Researcher: The target is thiamine biosynthesis protein from Propionibacterium freudenreichii: MKVIINGEATQVDADTVAALVSQRTGRALAPDGTPADGGRLGLAVALNDEVVLRRNWHATPLTEGATIEIVTATQGG

The starting nanobody, numbered sequentially, is: QVQLQESGGGLVQAGGSLKLSCTASGLTSNIGRMGWFRQIARKKREFVASIDVLSGSTNYLDSVKGRFIISRDDAKNTLYLQMNSLKPEDTAVYYCAAEAVFDYEGDYTIEKYWGQGTQVTVSS

Here is the predicted structure of the unmutated complex.
């Protein structure tokens, strides 16, 4: 499937936001989007200009030509 | 809130160069990604380039790769776009954009901010 990530056309083998994030970070994710290894991702994701909250990543499908923004948090809060 | 102010646009002959600047002010500490978009009359805004604030990783529209260079001065909160080998088809209003990331109980959200735009005109 071809999508646009941070403005660049990218071929991905993922059918959900969760699968995409897992592949890009190399980290297995629990159903609520938390890393199985207990750390933090520090990432925000938007799909077609709408933020997708971490707990919704697993239920959010990707579609051909979707635009995806992945942005790293600069402060941990 | 973040305010973005572009400068450096103007008229240039084909083959020439321009350097755009964008200064961010306000609550800038949460900005995670900055970029440039452009709009040709009666078309949607088109992504041009972006830079990740922490890593410095860059992304470019294919048609500008090798001609445009995005960079950022962390100390001045200023984003730059060096535009070389300009073509008439690069004529557009260029907009600075910033994406700020906020943490709400482990769920990160994004807010997007736009500048007012600066006109770049490339004559043949």
């Amino acid at each position: 499937m071809k999508v646009i990530i941070n403005g660049e056309a990218t071929q991905v083998d993922a059918d959900t936001v969760a699968a995409l994030v897992s592949q890009r970070t190399g980290r297995a994710l629990a159903p609520d989007g938390t890393p199985a290894d207990g750390g933090r991702l520090g990432l925000a994701v938007a799909l077609n200009d709408e933020v997708v909250l971490r707990r919704n990543w697993h239920a959010t499908p990707l579609t051909e030509g979707a635009t995806i923004e992945i942005v790293t948090a600069t402060q941990g809060g | 809130q973040v305010q973005l102010q572009e400068s450096g646009g103007g008229l240039v002959q084909a083959g020439g160069s321009l350097k755009l600047s964008c200064t961010a002010s306000g609550l800038t500490s949460n900005i995670g990604r900055m970029g440039w978009f452009r709009q040709i009359a009666r078309k949607k805004r088109e992504f041009v380039a972006s830079i990740d604030v922490l890593s410095g990783s860059t992304n470019y529209l294919d048609s500008v790769k090798g001609r445009f260079i995005i960079s950022r001065d962390d100390a001045k909160n200023t984003l730059y776009l060096q535009m070389n080998s300009l073509k008439p088809e690069d004529t557009a209003v260029y907009y600075c954009a910033a994406e700020a990331v906020f943490d709400y109980e482990g769920d990160y959200t994004i807010e997007k901010y736009w500048g007012q735009g600066t006109q770049v005109t490339v004559s043949s």

Modeller: All structures and changes in binding here are computed, not measured.

Researcher: The binder's G106, in CDR3, hydrogen-bonds through its backbone to target R54. Does G106→D leave predicted affinity intact?

Modeller: Predicted affinity actually increases. D106 keeps that bond and adds a salt bridge to R54, which probably helps, although binder D107 loses its own bridge there and hydrogen bonds to target E8 disappear. This becomes the parent sequence.

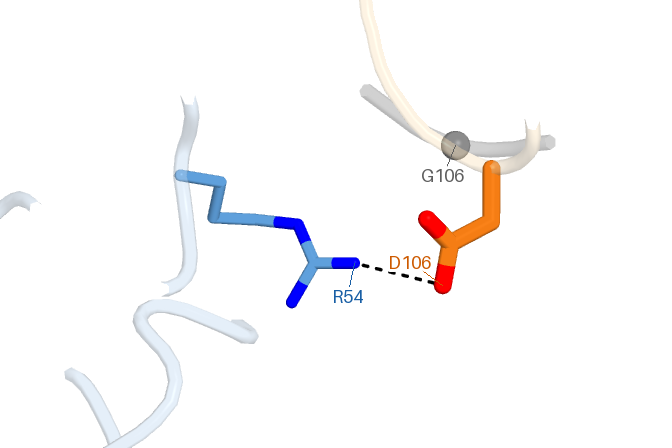
G106→D beside target R54, with the old side chain gray, the new one orange and target residues blue. The close-ups each come from a single predicted structure, whose polar contacts are dashed; only those that persist from model to model count as bonds in the text.

Researcher: V101, also in CDR3, sits against target A44, V71 and A73. Does V101→I improve modelled binding?

Modeller: No, it is far worse, with no reliable placement of the binder. The extra carbon may crowd this patch in the current parent.

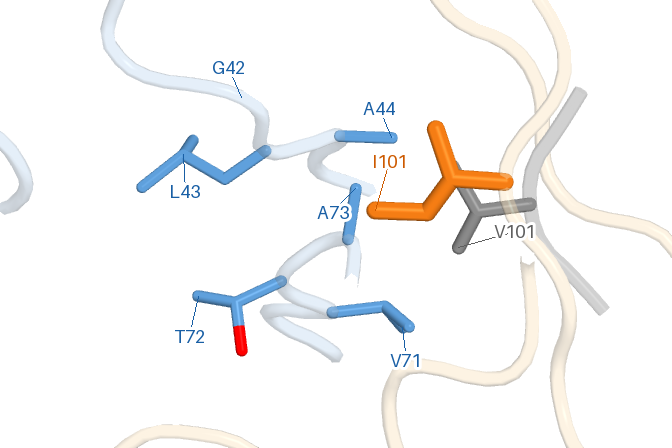
V101→I with target A44, V71 and A73.

Researcher: R33 in CDR1 touches target N6, hydrogen-bonds to its backbone and pairs with target E69. Would you expect R33→K to loosen the hold?

Modeller: Yes, the predicted hold loosens. Lysine still pairs with E69, bonds to N6 and touches target V71, but the bond to N6's backbone goes, as does binder D106's salt bridge. Charge alone apparently cannot replace arginine's branched, hydrogen-bonding tip.

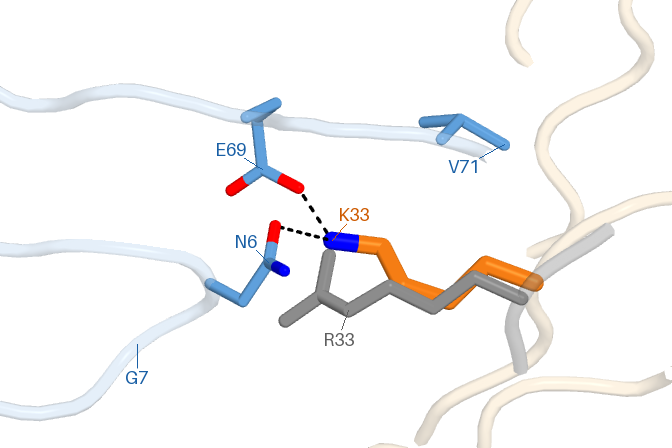
R33→K with target N6, E69 and V71.

Researcher: N59 in CDR2 rests against target E8. Is predicted binding better or worse after N59→V?

Modeller: Neither, it should be similar. Valine also touches E8, suggesting a polar group is unnecessary here. Binder L54 gains contact with target T72, while binder K65 loses a salt bridge to E8. The parent stays.

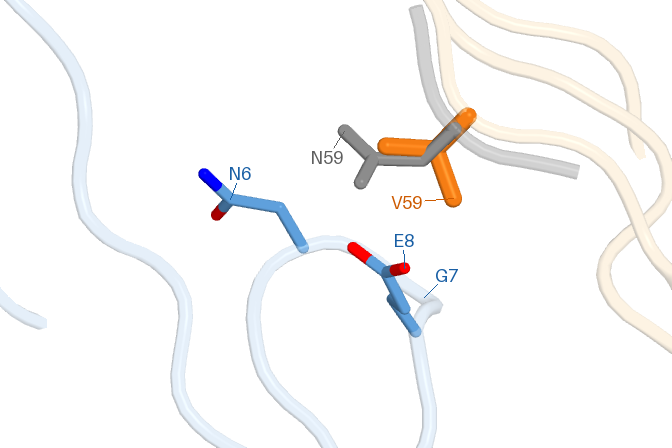
N59→V near target G7 and E8.

Researcher: Y108 in CDR3 lies across target R40, G42, L43, A44 and A73. Does Y108→Q reduce the modelled hold?

Modeller: Yes, greatly, and no dependable complex emerges. A flexible, polar glutamine probably cannot cover this largely nonpolar surface as the ring does.

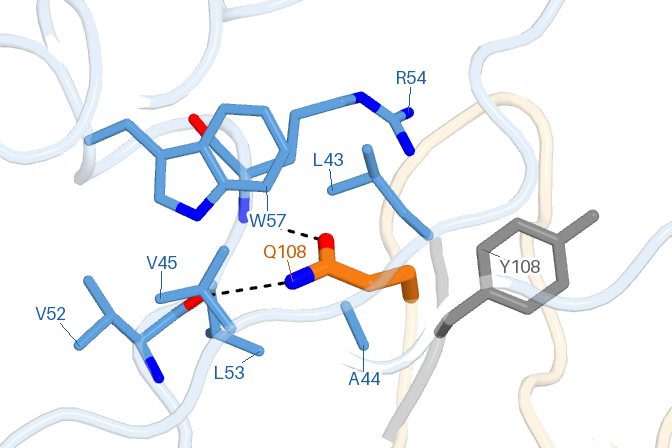
Y108→Q with target L43, A44, V45 and R54.

Researcher: Back to R33, the partner of target N6 and E69. Does R33→E preserve predicted affinity?

Modeller: No, predicted affinity drops sharply and the binder's position becomes uncertain. Reversing the charge likely turns attraction to E69 into repulsion.

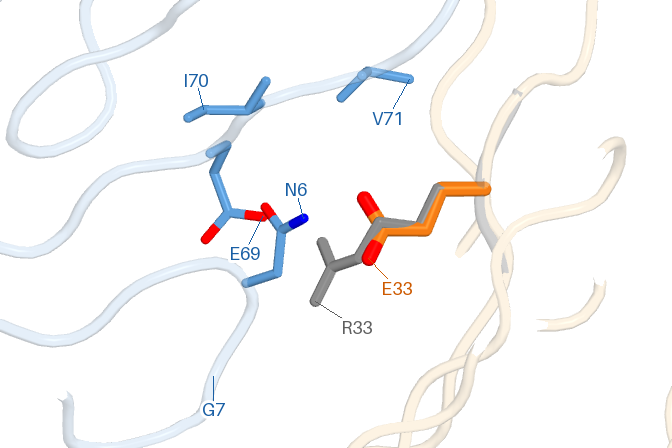
R33→E, overlaid on the parent's pose, near target N6 and E69.

Researcher: Next come N30→S, N59→V, E99→W and V101→I together. N30 in CDR1 grazes target T74 and Q75, and N59 touches target E8. E99 in CDR3 meets target V71 and the like-charged E69, while V101 touches target A44, V71 and A73. Does modelled binding improve?

Modeller: Yes, it goes up, giving a new parent sequence. W99 lies against E69 and V71 without the charge conflict, and I101 additionally reaches target L43 and T72. V59 adds target G7, S30 makes no lasting contact, and binder D107 regains its bridge to target R54.

Replacing an acid beside an acid is a plausible benefit, but no substitution can take sole credit. V101→I alone was predicted to be very harmful, so its effect evidently depends on the accompanying changes.

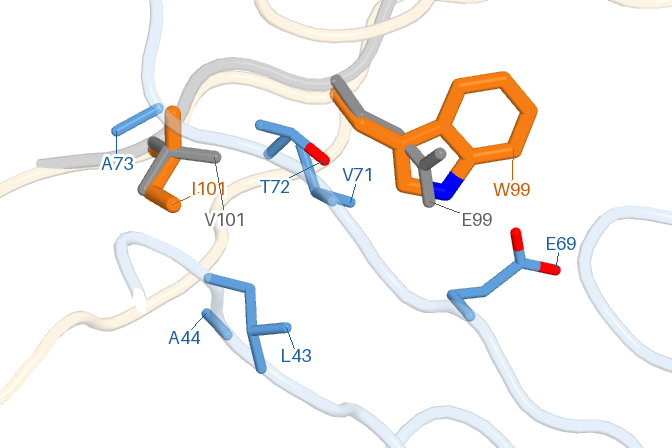
V101→I and E99→W with target L43, A44, E69 and V71.

Researcher: D103 in CDR3 forms a salt bridge with target R40. Would you expect D103→E to loosen the hold?

Modeller: No, the predicted hold is about the same. The longer acid still pairs with R40, so either length seems acceptable, though binder Y104 loses touch with target L53. The parent keeps D103.

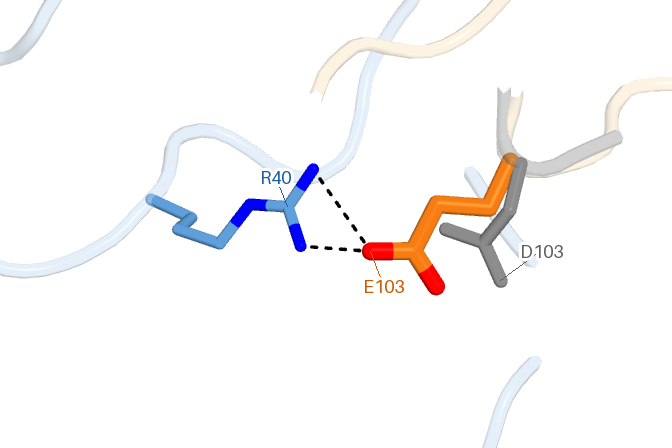
D103→E beside target R40.

Researcher: F102 in CDR3 has no consistent contact with the target. Is predicted binding better or worse after F102→L?

Modeller: Better, and L102 joins the parent sequence. Leucine makes no lasting contact either, so the contacts don't explain the gain.

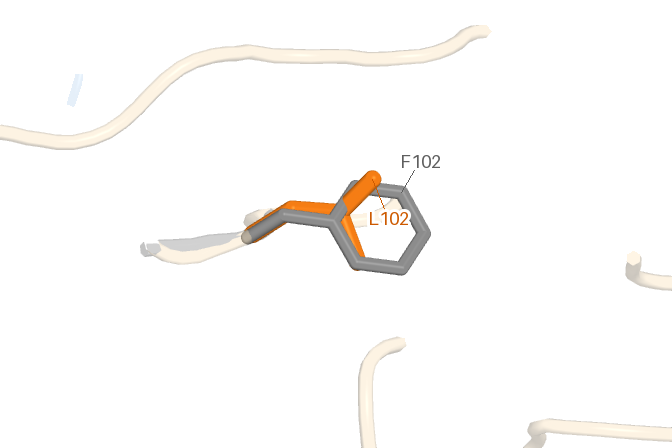
F102→L, with no target residue close enough to draw.

Researcher: Now I31→T, I101→M, Y104→F and Y108→L. I31 in CDR1 brushes target T74, and Y104 in CDR3 touches target L53. I101 and Y108 share the target's L43, A44 and A73 patch. Does this set reduce the modelled hold?

Modeller: Yes, severely, leaving no trustworthy arrangement. Reshaping both side chains on that patch may spoil the fit despite their nonpolar replacements, but the individual effects cannot be separated.

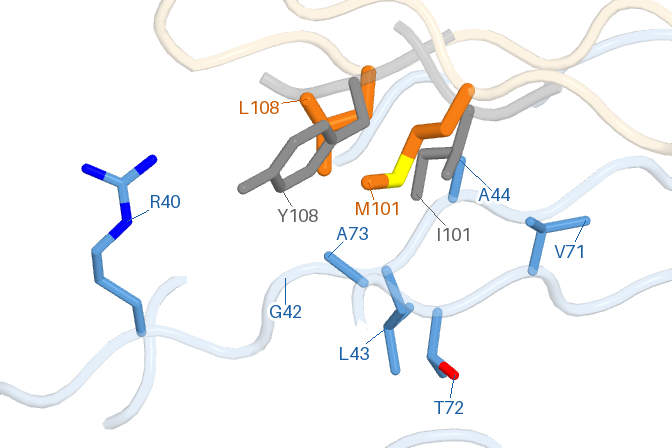
I101→M and Y108→L with target R40, L43, A44 and A73.

Researcher: Consider I31→L, R33→K, L54→H and D103→G. I31 and the binder's CDR2 residue L54 skim target T74, with L54 also near target A73. R33 touches target N6, and D103 pairs with target R40. Is predicted affinity intact?

Modeller: No, it falls steeply in the prediction, and the binder finds no settled position. Glycine cannot form the R40 salt bridge, and R33→K was unfavorable in an earlier parent. Either could contribute.

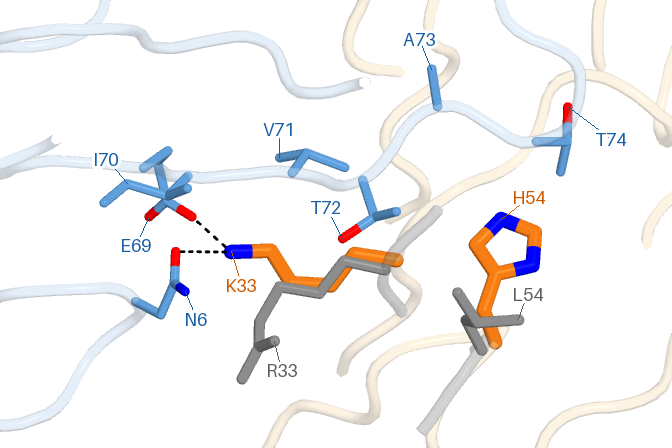
R33→K and L54→H with target N6, E69, A73 and T74.

Researcher: What about G32→D, L54→V, V59→R and Y108→R? G32 in CDR1 lightly contacts target V71, T72 and T74, and L54 grazes target A73 and T74. V59 meets target G7 and E8, while Y108 spans target R40 to A73. Does modelled binding improve?

Modeller: No, it is much worse, with no credible placement. Arginine at 108 would put positive charge near R40, and aspartate at 32 may lack room, though neither is tested alone.

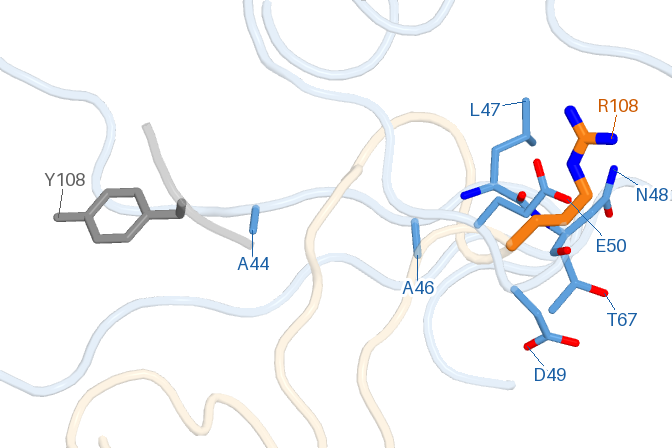
Y108→R, overlaid on the parent's pose, with target A44, A46, D49 and E50.

Researcher: D107 in CDR3 rests against target R54, bonding to its backbone and pairing with its charge. Would you expect D107→T to loosen the hold?

Modeller: No, the predicted hold is essentially unchanged. Threonine still touches R54 but makes neither polar link, suggesting those are dispensable here. The parent keeps D107.

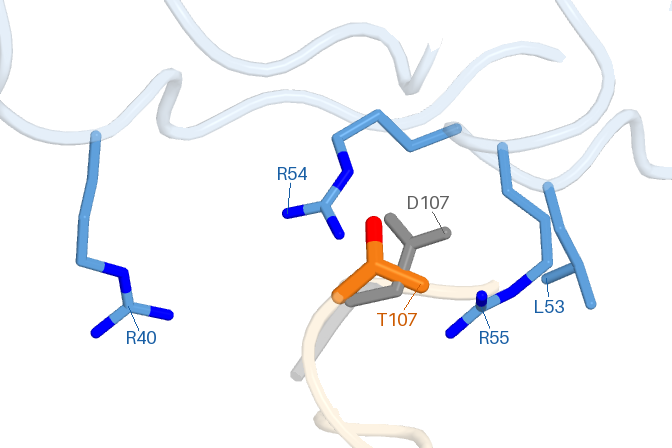
D107→T with target L53, R54 and R55.

Researcher: I110 in CDR3 nestles against target A44, V45, A46 and V71. Is predicted binding better or worse after I110→D?

Modeller: Far worse, and the complex is poorly defined. Burying a charge against these nonpolar strand residues is probably costly.

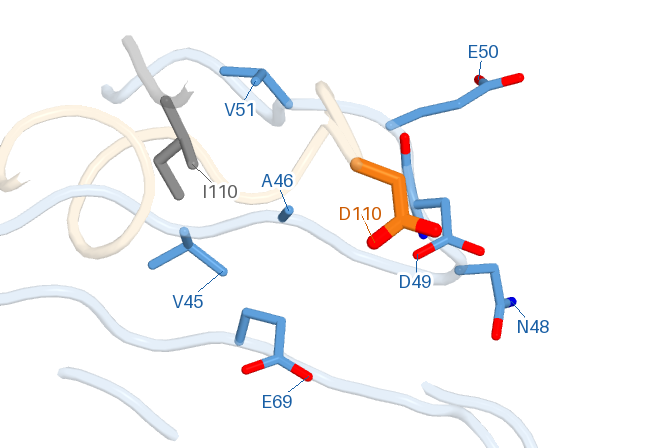
I110→D, overlaid on the parent's pose, with target V45, A46, D49 and E69.

Researcher: Take V59→M, D103→N, D107→Q and I110→G. V59 touches target G7 and E8, the two aspartates pair with target R40 and R54 respectively, and I110 covers target A44 to A46 and V71. Do these reduce the modelled hold?

Modeller: Yes, drastically, with no convincing complex. Two charges and a nonpolar anchor disappear together. Since D107→T was tolerated, the changes at 110 and 103 are likelier causes, though that is inference.

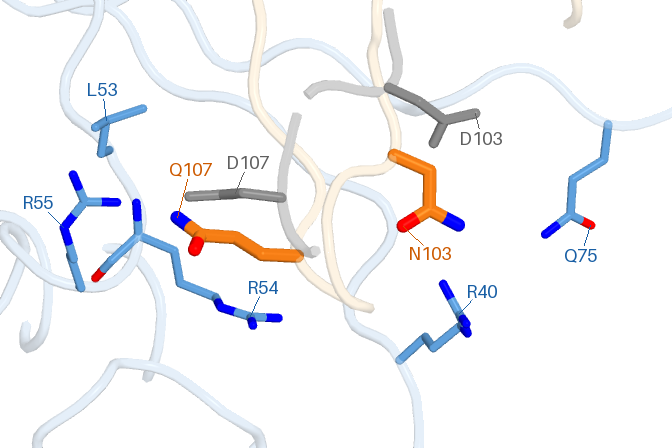
D107→Q and D103→N with target R40, R54 and R55.

Researcher: Then S29→R, G32→D, Y108→F and T109→D. S29 in CDR1 bonds through its backbone to target T74, which G32 grazes. Y108 covers the patch around target A44, and T109 in CDR3 brushes A44 and target V51. Does predicted affinity survive?

Modeller: No, the prediction shows a large drop and no reliable orientation. Two new acids near nonpolar surface may be responsible. Phenylalanine keeps the ring, but this combination cannot tell us whether tyrosine's hydroxyl matters.

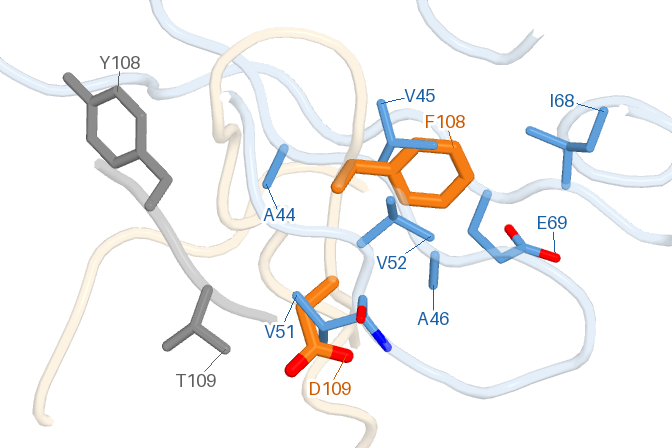
Y108→F and T109→D, overlaid on the parent's pose, with target A44, V45 and V51.

Researcher: Now R33→Y, Y104→N, D106→N and I110→L. R33 touches target N6, Y104 meets target L53, D106's backbone bonds to target R54, and I110 lies against target A44 to A46 and V71. Does modelled binding improve?

Modeller: No, it is far worse, and the binder's placement is unresolved. Several contact residues change shape or charge at once, so leucine alone cannot be blamed.

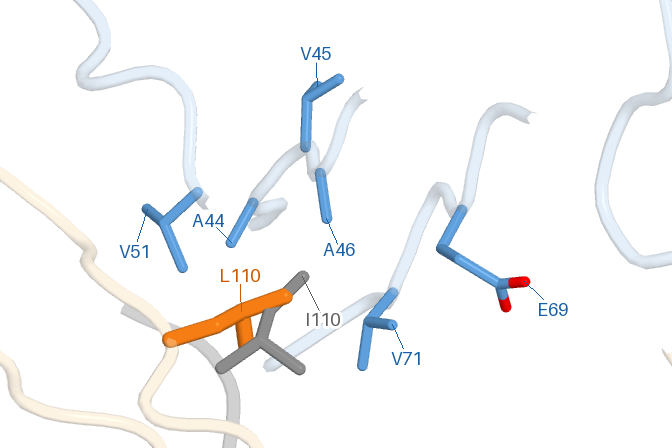
I110→L with target A44, V45, A46 and V71.

Researcher: Which design comes out best overall?

Modeller: The parent sequence carrying N30→S, N59→V, E99→W, V101→I, F102→L and G106→D. It is predicted to bind far better than the start, with a confidently modelled interface: QVQLQESGGGLVQAGGSLKLSCTASGLTSSIGRMGWFRQIARKKREFVASIDVLSGSTVYLDSVKGRFIISRDDAKNTLYLQMNSLKPEDTAVYYCAAWAILDYEDDYTIEKYWGQGTQVTVSS

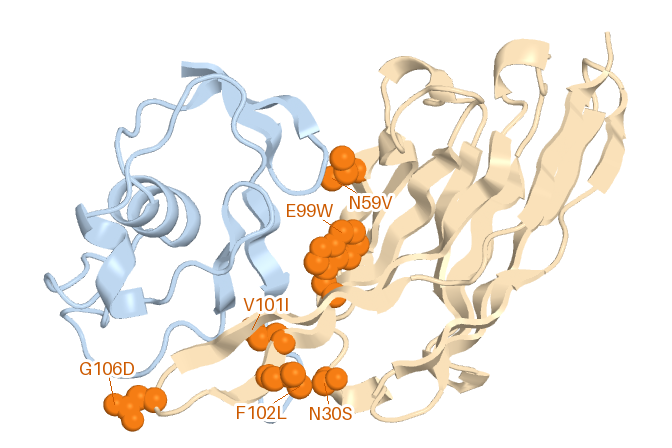
The final complex, with the target pale blue, the binder pale orange and side chains differing from the start as orange spheres.

Researcher: What does this target want from a binder?

Modeller: The predictions favor close nonpolar coverage of the target's strands around L43 to A46 and V71, supplied by CDR3: a ring at Y108, a branched hydrophobic side chain at I110, and W99 alongside I101, a pair that arrived with other substitutions.

Around that core, they favor arginine at binder position 33 near target N6, and aspartate at 106 near target R54. Either acid serves at 103 opposite target R40, positions 59 and 107 allow some variation, and leucine beats phenylalanine at 102 for unclear reasons.

They disfavor an acid at 33 or 110, glutamine in place of the ring at 108, and enlarging 101 on its own in the earlier parent.